Nanobody variants against a Bacillota replicative DNA helicase

The starting design is a 123-residue nanobody (VHH), modelled with all three CDRs against a mostly helical surface of a replicative DNA helicase from Bacillota. The target sequence may represent a single domain of that protein.

Target sequence: MQYTDAEAALIGGLISTYFFQPAVSASLKDAYSRVLEHLHQNALTSSDLQQIRKAVNFLMPMCQANRQTQRELMGVNARTTALLNGSR

Starting design: EVQLLESGGGEVQPGGSLRLSCAASGFTHIPLEDSWYRQAPGKQREWVSTIFFDGKIDYAESVKGRFTISRDNAKNTLYLQMSSLRAEDTAVYYCAKLFLILDEGVFGFKEYWGQGTLVTVKP

Computed backbone of the complex, before any changes:
């Protein structure tokens, strides 16, 4: 089990859009660059999955006016939980 | 609108301790970054420490082991516990909060700064 292509694209897009901006600290950018590399390589670790969950939970309240995005993020959270619980 | 007020500064002897506070009002969601900066007279503003939205903490090398950043979400207050203070720690200390915003498909950042609190470490 892994993220669907749509889920991976959403995760990558959110991280790139919100965390890789000039105002964001290099430390945060570095941490999530590693997550993106592992996502692209299909080599996510448990630490990566927890970082994805934290990012999604942080961003979800900001997307409340966009019900489609909110539903997609809820799906990502459910997938992340399944992946962490070792169904792989 | 977020407003920030620092307090807790003062004079202290070398080796002493102080705890700075940054009380926030108008706060509706968690900032991406909660930070302390400082500015000594005649010098550029210097980053001190950041606590991120996910709880990760970073310190400037010059303060590692001596300063501790923390926050109390129930009180909307950011703290800096300073110990083993040295003359070079003399500065005005500022809190700063970096927020992400998304407004009708346009995203951006808002950064808020307090007015500062003076810390003086006597020679």
């Amino acid at each position: 089990m892994q993220y669907t292509d749509a889920e991976a694209a959403l995760i990558g897009g959110l991280i790139s859009t919100y965390f890789f901006q000039p105002a964001v600290s290099a430390s945060l950018k570095d941490a999530y660059s590693r997550v993106l590399e592992h996502l692209h390589q299909n080599a996510l670790t448990s630490s990566d999955l927890q970082q994805i969950r934290k990012a999604v939970n942080f961003l979800m309240p900001m997307c409340q006016a966009n019900r489609q995005t909110q539903r997609e993020l809820m799906g990502v959270n459910a997938r992340t939980t399944a992946l962490l619980n070792g169904s792989r | 609108e977020v407003q920030l007020l620092e307090s807790g500064g003062g004079e202290v002897q070398p080796g002493g301790s102080l705890r700075l506070s940054c009380a926030a009002s108008g706060f509706t969601h968690i900032p991406l970054e909660d930070s302390w900066y400082r500015q000594a007279p005649g010098k550029q503003r210097e980053w001190v420490s950041t606590i991120f939205f996910d709880g990760k903490i970073d310190y400037a090398e010059s303060v590692k082991g001596r300063f501790t950043i923390s926050r109390d979400n129930a009180k909307n207050t950011l703290y800096l516990q300073m110990s083993s203070l040295r003359a070079e720690d003399t500065a005005v200390y500022y809190c700063a909060k970096l927020f992400l915003i998304l407004d009708e498909g346009v995203f951006g950042f808002k950064e808020y700064w307090g007015q500062g609190t003076l810390v003086t470490v006597k020679p």

Residues are numbered sequentially along each chain, not by an antibody scheme. Binder L32 in CDR1 and F53 in CDR2 share a hydrophobic patch around target F19, L28 and F58. Nearby, binder E33 hydrogen bonds to target S25, and binder K56 and D58 to target S27. CDR3 lies against target T17, Y18 and M62 and a target loop carrying Q21, A23 and V24. All structures and scored effects come from prediction, and none has been checked by experiment. Each round is built on and compared with the current lead, which at first is the starting design.

Round 1. L32->Y/F107->R changes a CDR1 leucine that packs against target F19, V24, L28 and F58, and a CDR3 phenylalanine that rests on target T17 and Y18. The variant is predicted to bind far worse and is dropped. It has no reliable placement from which to read new contacts. Tyrosine may crowd the hydrophobic patch, and arginine puts a charge where a ring packed, but this round cannot separate the two effects.

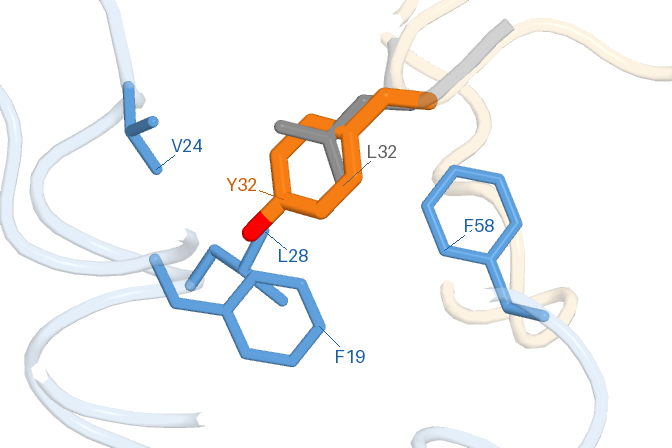
L32->Y is overlaid on the earlier design's pose, with the old side chain in gray, the new one in orange, and target F19, V24, L28 and F58 in blue. Dashes in these pictures mark polar contacts in a single prediction; only those that persist from model to model count as bonds in the text.

Round 2. D54->S/D58->Y replaces two CDR2 aspartates, the first lying against target K54 and the second hydrogen bonded to target S27. By the score, the pair is far inferior to the current lead. The binding mode becomes uncertain. Serine would give up any charge attraction to the lysine, and the much larger tyrosine is unlikely to reproduce the bond to S27, so either could contribute.

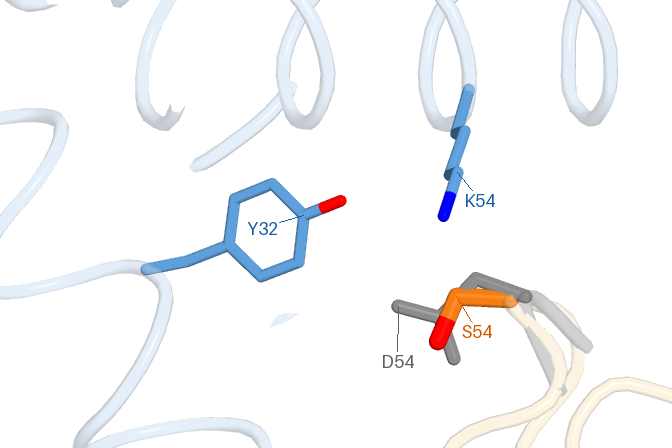
D54->S is superimposed on the earlier design's pose beside target Y32 and K54.

Round 3. F53->Y adds a hydroxyl to the CDR2 ring that sits among target F19, L28, Y32, K54, A55 and F58. Predicted binding is far worse, and the complex is no longer modelled with confidence. So large a response to one added oxygen suggests a tight pocket, in which a hydroxyl either lacks room or loses its water without finding a hydrogen bond partner.

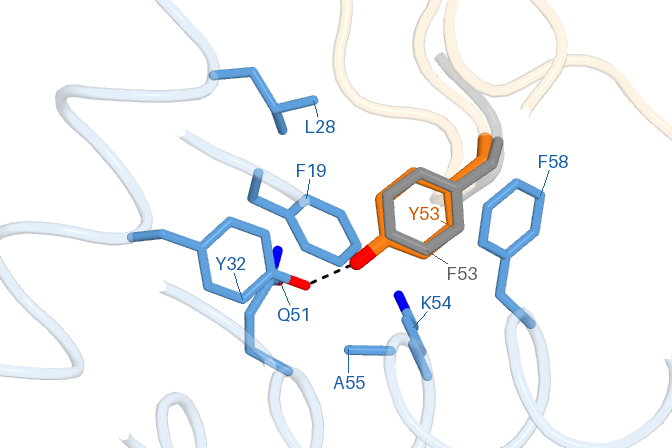
F53->Y is shown among target F19, L28, Y32, Q51, K54, A55 and F58.

Round 4. F53->W/F107->L enlarges the ring in that same pocket and puts an aliphatic side chain in place of the one touching target T17 and Y18. This variant also scores as far inferior, with no dependable pose. The indole may be too bulky for the space between the target helices, although the CDR3 mutation could share the responsibility.

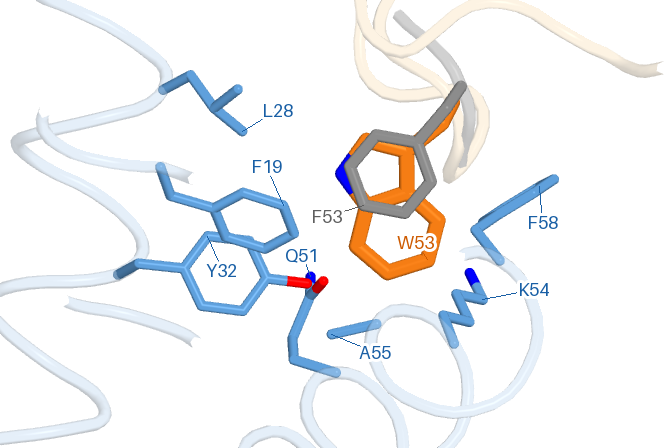
F53->W is shown with target F19, L28, Y32, Q51, K54, A55 and F58.

Round 5. L32->F/F53->V alters two binder residues that both contact target F19, L28 and F58, making the first larger and the second smaller. The result is predicted to bind far worse, and its contacts cannot be assigned. Together the two positions still supply one aromatic and one aliphatic side chain, which suggests that the placement of hydrophobic bulk matters as well as its amount.

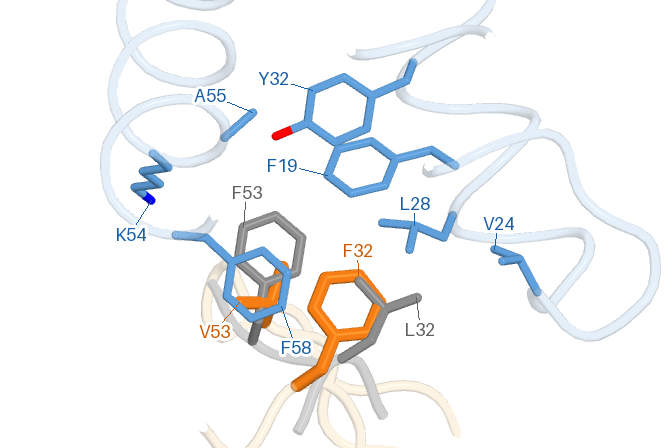
L32->F/F53->V is laid over the earlier design's pose, with target F19, V24, L28, Y32, K54, A55 and F58.

Round 6. F53->Q puts a flexible polar amide where the phenyl ring meets target F19, L28, F58 and their neighbors. The score places it far below the current lead. No trustworthy arrangement of the chains emerges. Glutamine probably fills the pocket poorly, and burying its amide among mostly nonpolar groups would be costly.

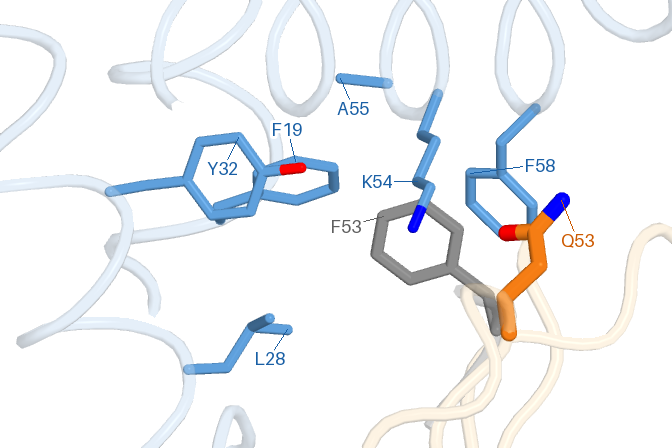
F53->Q is overlaid on the earlier design's pose among target F19, L28, Y32, K54, A55 and F58.

Round 7. F53->V, now on its own, exchanges the ring in that pocket for a short, branched hydrocarbon. Binding is again predicted to be far worse, and the pose is unresolved. Valine is presumably too short to reach the surfaces that phenylalanine covers. This mutation alone could account for round 5, which therefore says little about L32->F.

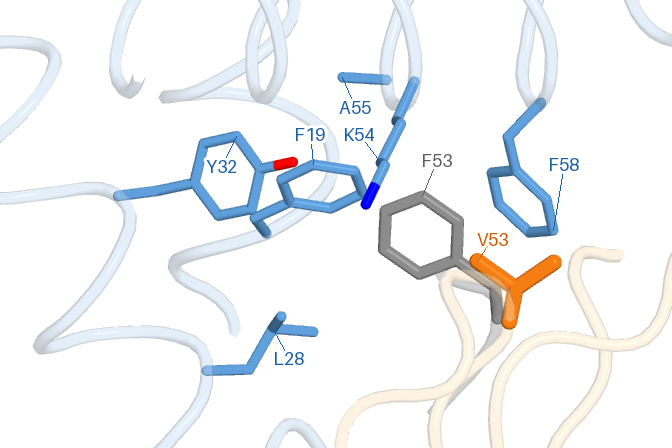
F53->V is superimposed on the earlier design's pose with target F19, L28, Y32, K54, A55 and F58.

Round 8. I30->M changes a CDR1 residue that leans on target F58. The variant is inferior by the score, though less severely than those before it. Its placement is too uncertain for contacts to explain the loss. One possibility is that flexible methionine supports the loop less well than the stiffer, branched isoleucine.

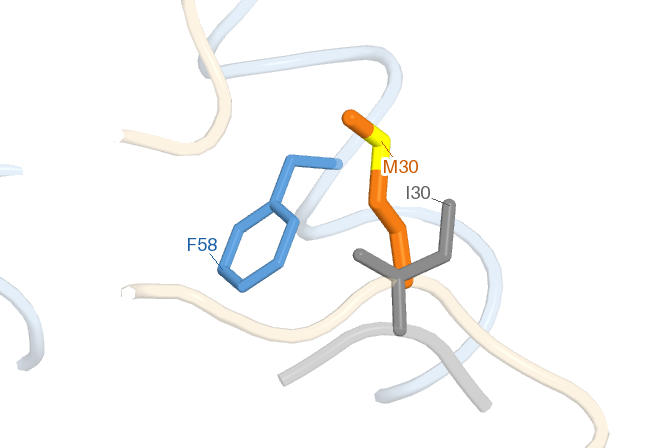
I30->M is shown next to target F58.

Round 9. E33->P/L98->S replaces the CDR1 glutamate that hydrogen bonds to both the backbone and side chain of target S25, along with a CDR3 leucine touching target A23. The pair is predicted to bind far worse and cannot be positioned reliably. Proline cannot make the carboxylate's bonds and may distort CDR1, while serine offers little nonpolar surface. Either could loosen the hold on the target loop.

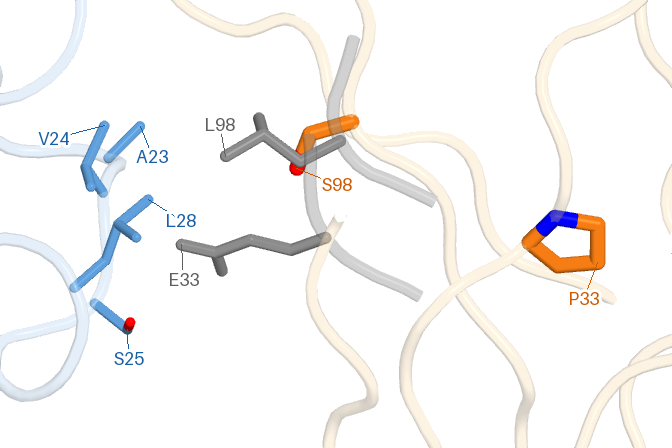
E33->P/L98->S is laid over the earlier design's pose near target A23, V24, S25 and L28.

Round 10. K56->S/D58->Y changes both CDR2 residues that hydrogen bond to target S27. Predicted binding is worse, so the starting design remains the current lead. The new geometry is uncertain, but disrupted bonding to S27 is a plausible cause. Round 2 also contains D58->Y and loses more, hinting that serine is less well tolerated at binder position 54 than at 56.

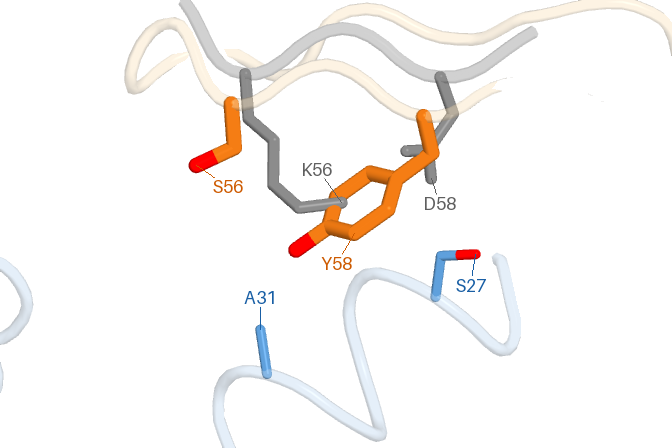
K56->S/D58->Y is shown with target S27 and A31.

Round 11. L100->A shortens a CDR3 side chain that lies against target Y18 and M62. The variant is predicted to bind better and becomes the current lead. A100 keeps the contact with M62 and gives up Y18. Binder F109 now packs against Y18 and trades its packing on target Q21 for a backbone hydrogen bond to it, while binder L98 gains target V24. In CDR2, F52 loses its contact with target S25, and K56 its bond to target S27. The smaller residue may let the rest of CDR3 settle more closely, outweighing those losses.

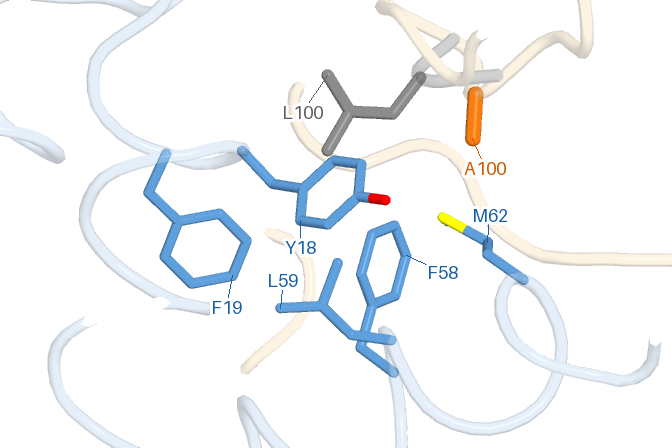
L100->A is shown among target Y18, F19, F58, L59 and M62.

Round 12. L98->T/F109->S alters two CDR3 residues of the new lead. L98 covers target A23 and V24, and F109 packs against target Y18 and F58 while its backbone bonds to Q21. By the score the variant is far inferior, and it yields no credible pose. Small polar side chains probably strip CDR3 of much of its hydrophobic contact, though the share of each mutation is unknown.

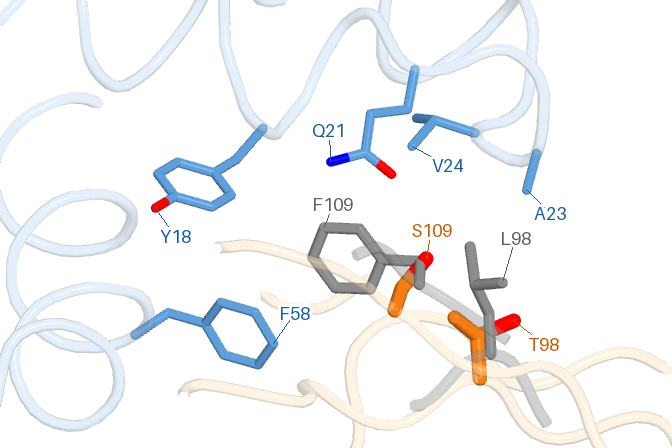
L98->T/F109->S is overlaid on the earlier design's pose with target Y18, Q21, A23, V24 and F58.

Round 13. L32->Y, this time alone, replaces the binder leucine lying against target F19, V24, L28 and F58. It is predicted to bind far worse than the current lead, with no well-defined interface. The mutation is thus damaging without F107->R, at least in this background. A long, rigid ring with a polar tip likely fits poorly in a nonpolar site that accommodates leucine.

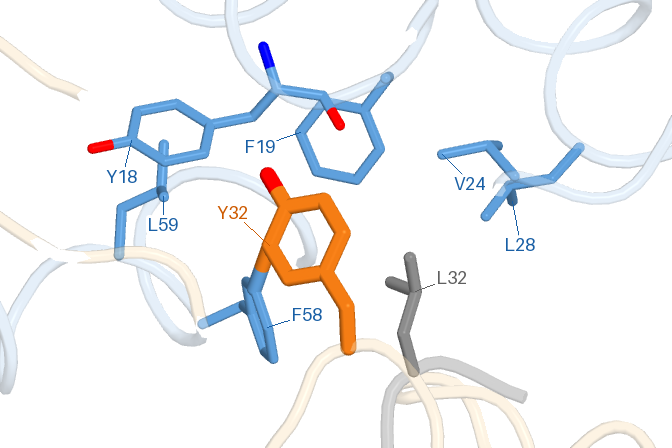
L32->Y is shown among target Y18, F19, V24, L28, F58 and L59.

Round 14. F52->Y/G108->R changes a CDR2 ring resting on target L28 and a CDR3 glycine that only grazes target Q21. The pair is superior by the score and is carried forward with A100. Y52 keeps the L28 contact and adds a hydrogen bond to target S27, R108 remains in marginal contact with Q21, and binder F109 gains target M62. The hydroxyl is an appealing explanation because it finds a polar partner at the edge of the patch, but no variant separates its effect from that of the arginine.

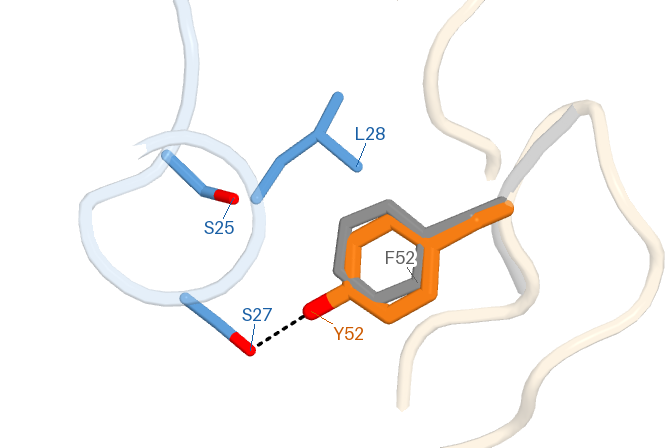
F52->Y is shown beside target S25, S27 and L28.

Round 15. I30->Y/D34->E replaces the CDR1 isoleucine on target F58 and lengthens an acidic residue that has no consistent target contact. Predicted binding is better, and both mutations join the current lead. Y30 only brushes F58, and E34 still makes no steady contact, so the contacts do not explain the gain. An effect on the shape of CDR1 is possible, but neither mutation can be credited alone.

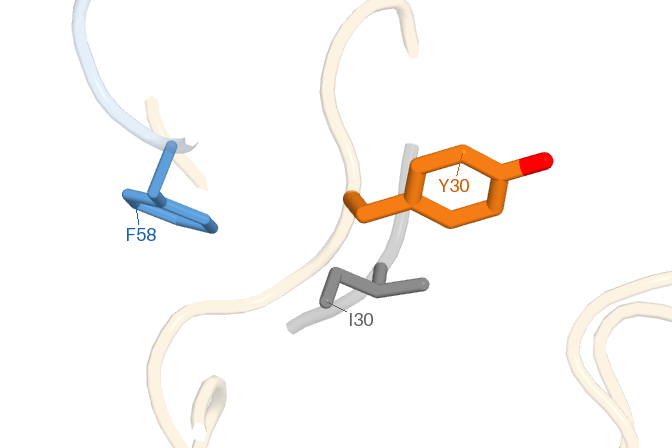
I30->Y is shown next to target F58.

Round 16. Y52->P replaces the CDR2 tyrosine, which in the current lead makes only light contact with target S25, S27 and L28. The variant is far inferior by the score and is not kept. P52 just reaches L28, and binder D54 loses its contact with target K54. Proline restricts the backbone and lacks an amide hydrogen, so it may deform the segment that presents binder F53 and D54.

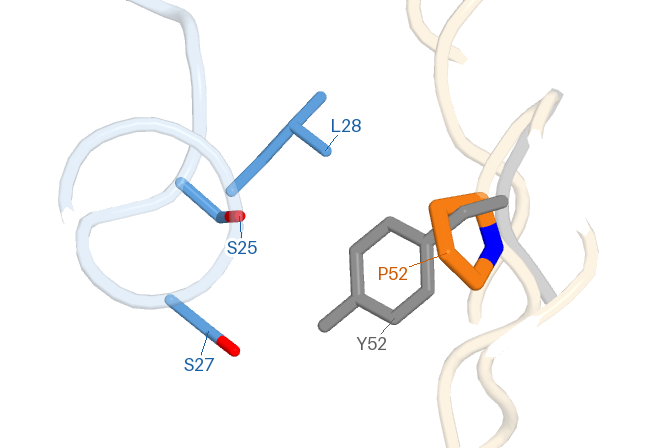
Y52->P is shown with target S25, S27 and L28.

Round 17. E33->D/F109->L shortens the acid bonded to target S25 and removes the ring that now packs against target Y18, F58 and M62. The variant is predicted to bind far worse, and its orientation on the target is uncertain. Although charge and hydrophobic character are preserved, aspartate may fall short of S25 and leucine may cover less surface than the ring. Either could cause the loss.

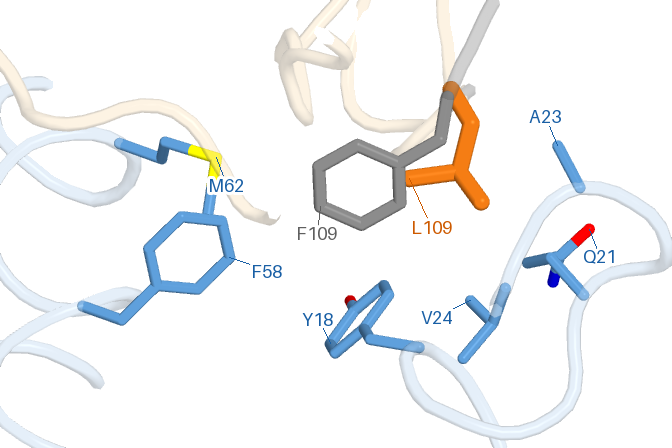
F109->L is shown among target Y18, Q21, A23, V24, F58 and M62.

Round 18. H29->M/E33->N changes a CDR1 histidine lying against target P61 and M62, together with the glutamate bonded to target S25. The score rates this pair far inferior, and the current lead stands. No new contacts can be read with confidence. Asparagine is shorter than glutamate and uncharged, so the bonds to S25 may be lost, but removal of the histidine may also matter.

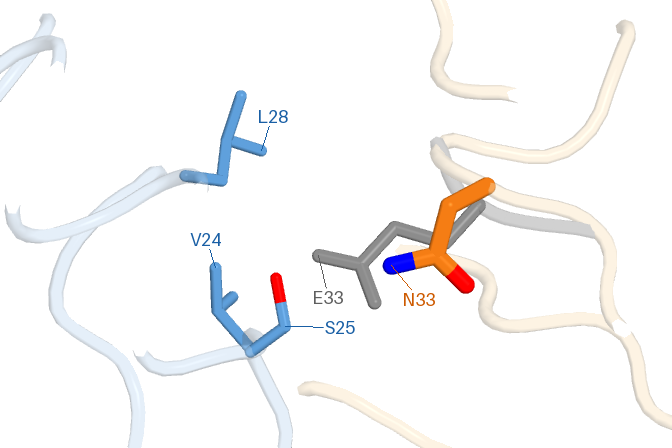
E33->N is superimposed on the earlier design's pose near target V24, S25 and L28.

The best design overall is the lead from round 15, which carries I30->Y/D34->E/F52->Y/L100->A/G108->R. It is predicted to bind far better than the starting design, and its interface is modelled with confidence.

Final design: EVQLLESGGGEVQPGGSLRLSCAASGFTHYPLEESWYRQAPGKQREWVSTIYFDGKIDYAESVKGRFTISRDNAKNTLYLQMSSLRAEDTAVYYCAKLFAILDEGVFRFKEYWGQGTLVTVKP

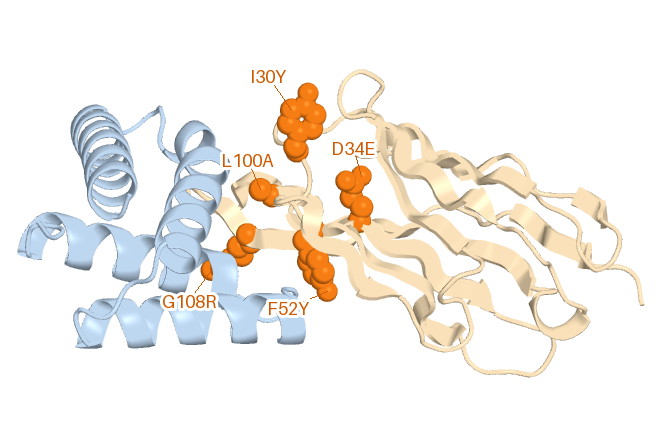
The whole final complex is shown with the target in pale blue, the binder in pale orange, and the side chains that differ from the start as orange spheres.

The predictions favor a binder that fits the patch around target F19, L28 and F58 with phenylalanine at binder position 53 and leucine at 32. These preferences have the most direct support, since tyrosine, glutamine or valine at 53, or tyrosine at 32, each causes a large computed loss alone. In CDR3 they favor a small residue at 100, with hydrophobic L98 on target A23 and V24 and aromatic F109 across target Y18, F58 and M62. The backbones of binder F107 and F109 bond to target Q21.

Around this core, the favored design keeps binder E33 bonded to target S25, binder D58 bonded to target S27, binder D54 against target K54, and binder H29 on target P61 and M62. The evidence for these residues, as for L98, F107 and F109, comes only from paired mutations. Tyrosine is accommodated at the more peripheral binder positions 30 and 52. The predictions argue against changing the size or polarity of the core residues at 32 and 53, placing proline at 52, and, less certainly, shortening E33 or putting small polar side chains at 98 and 109.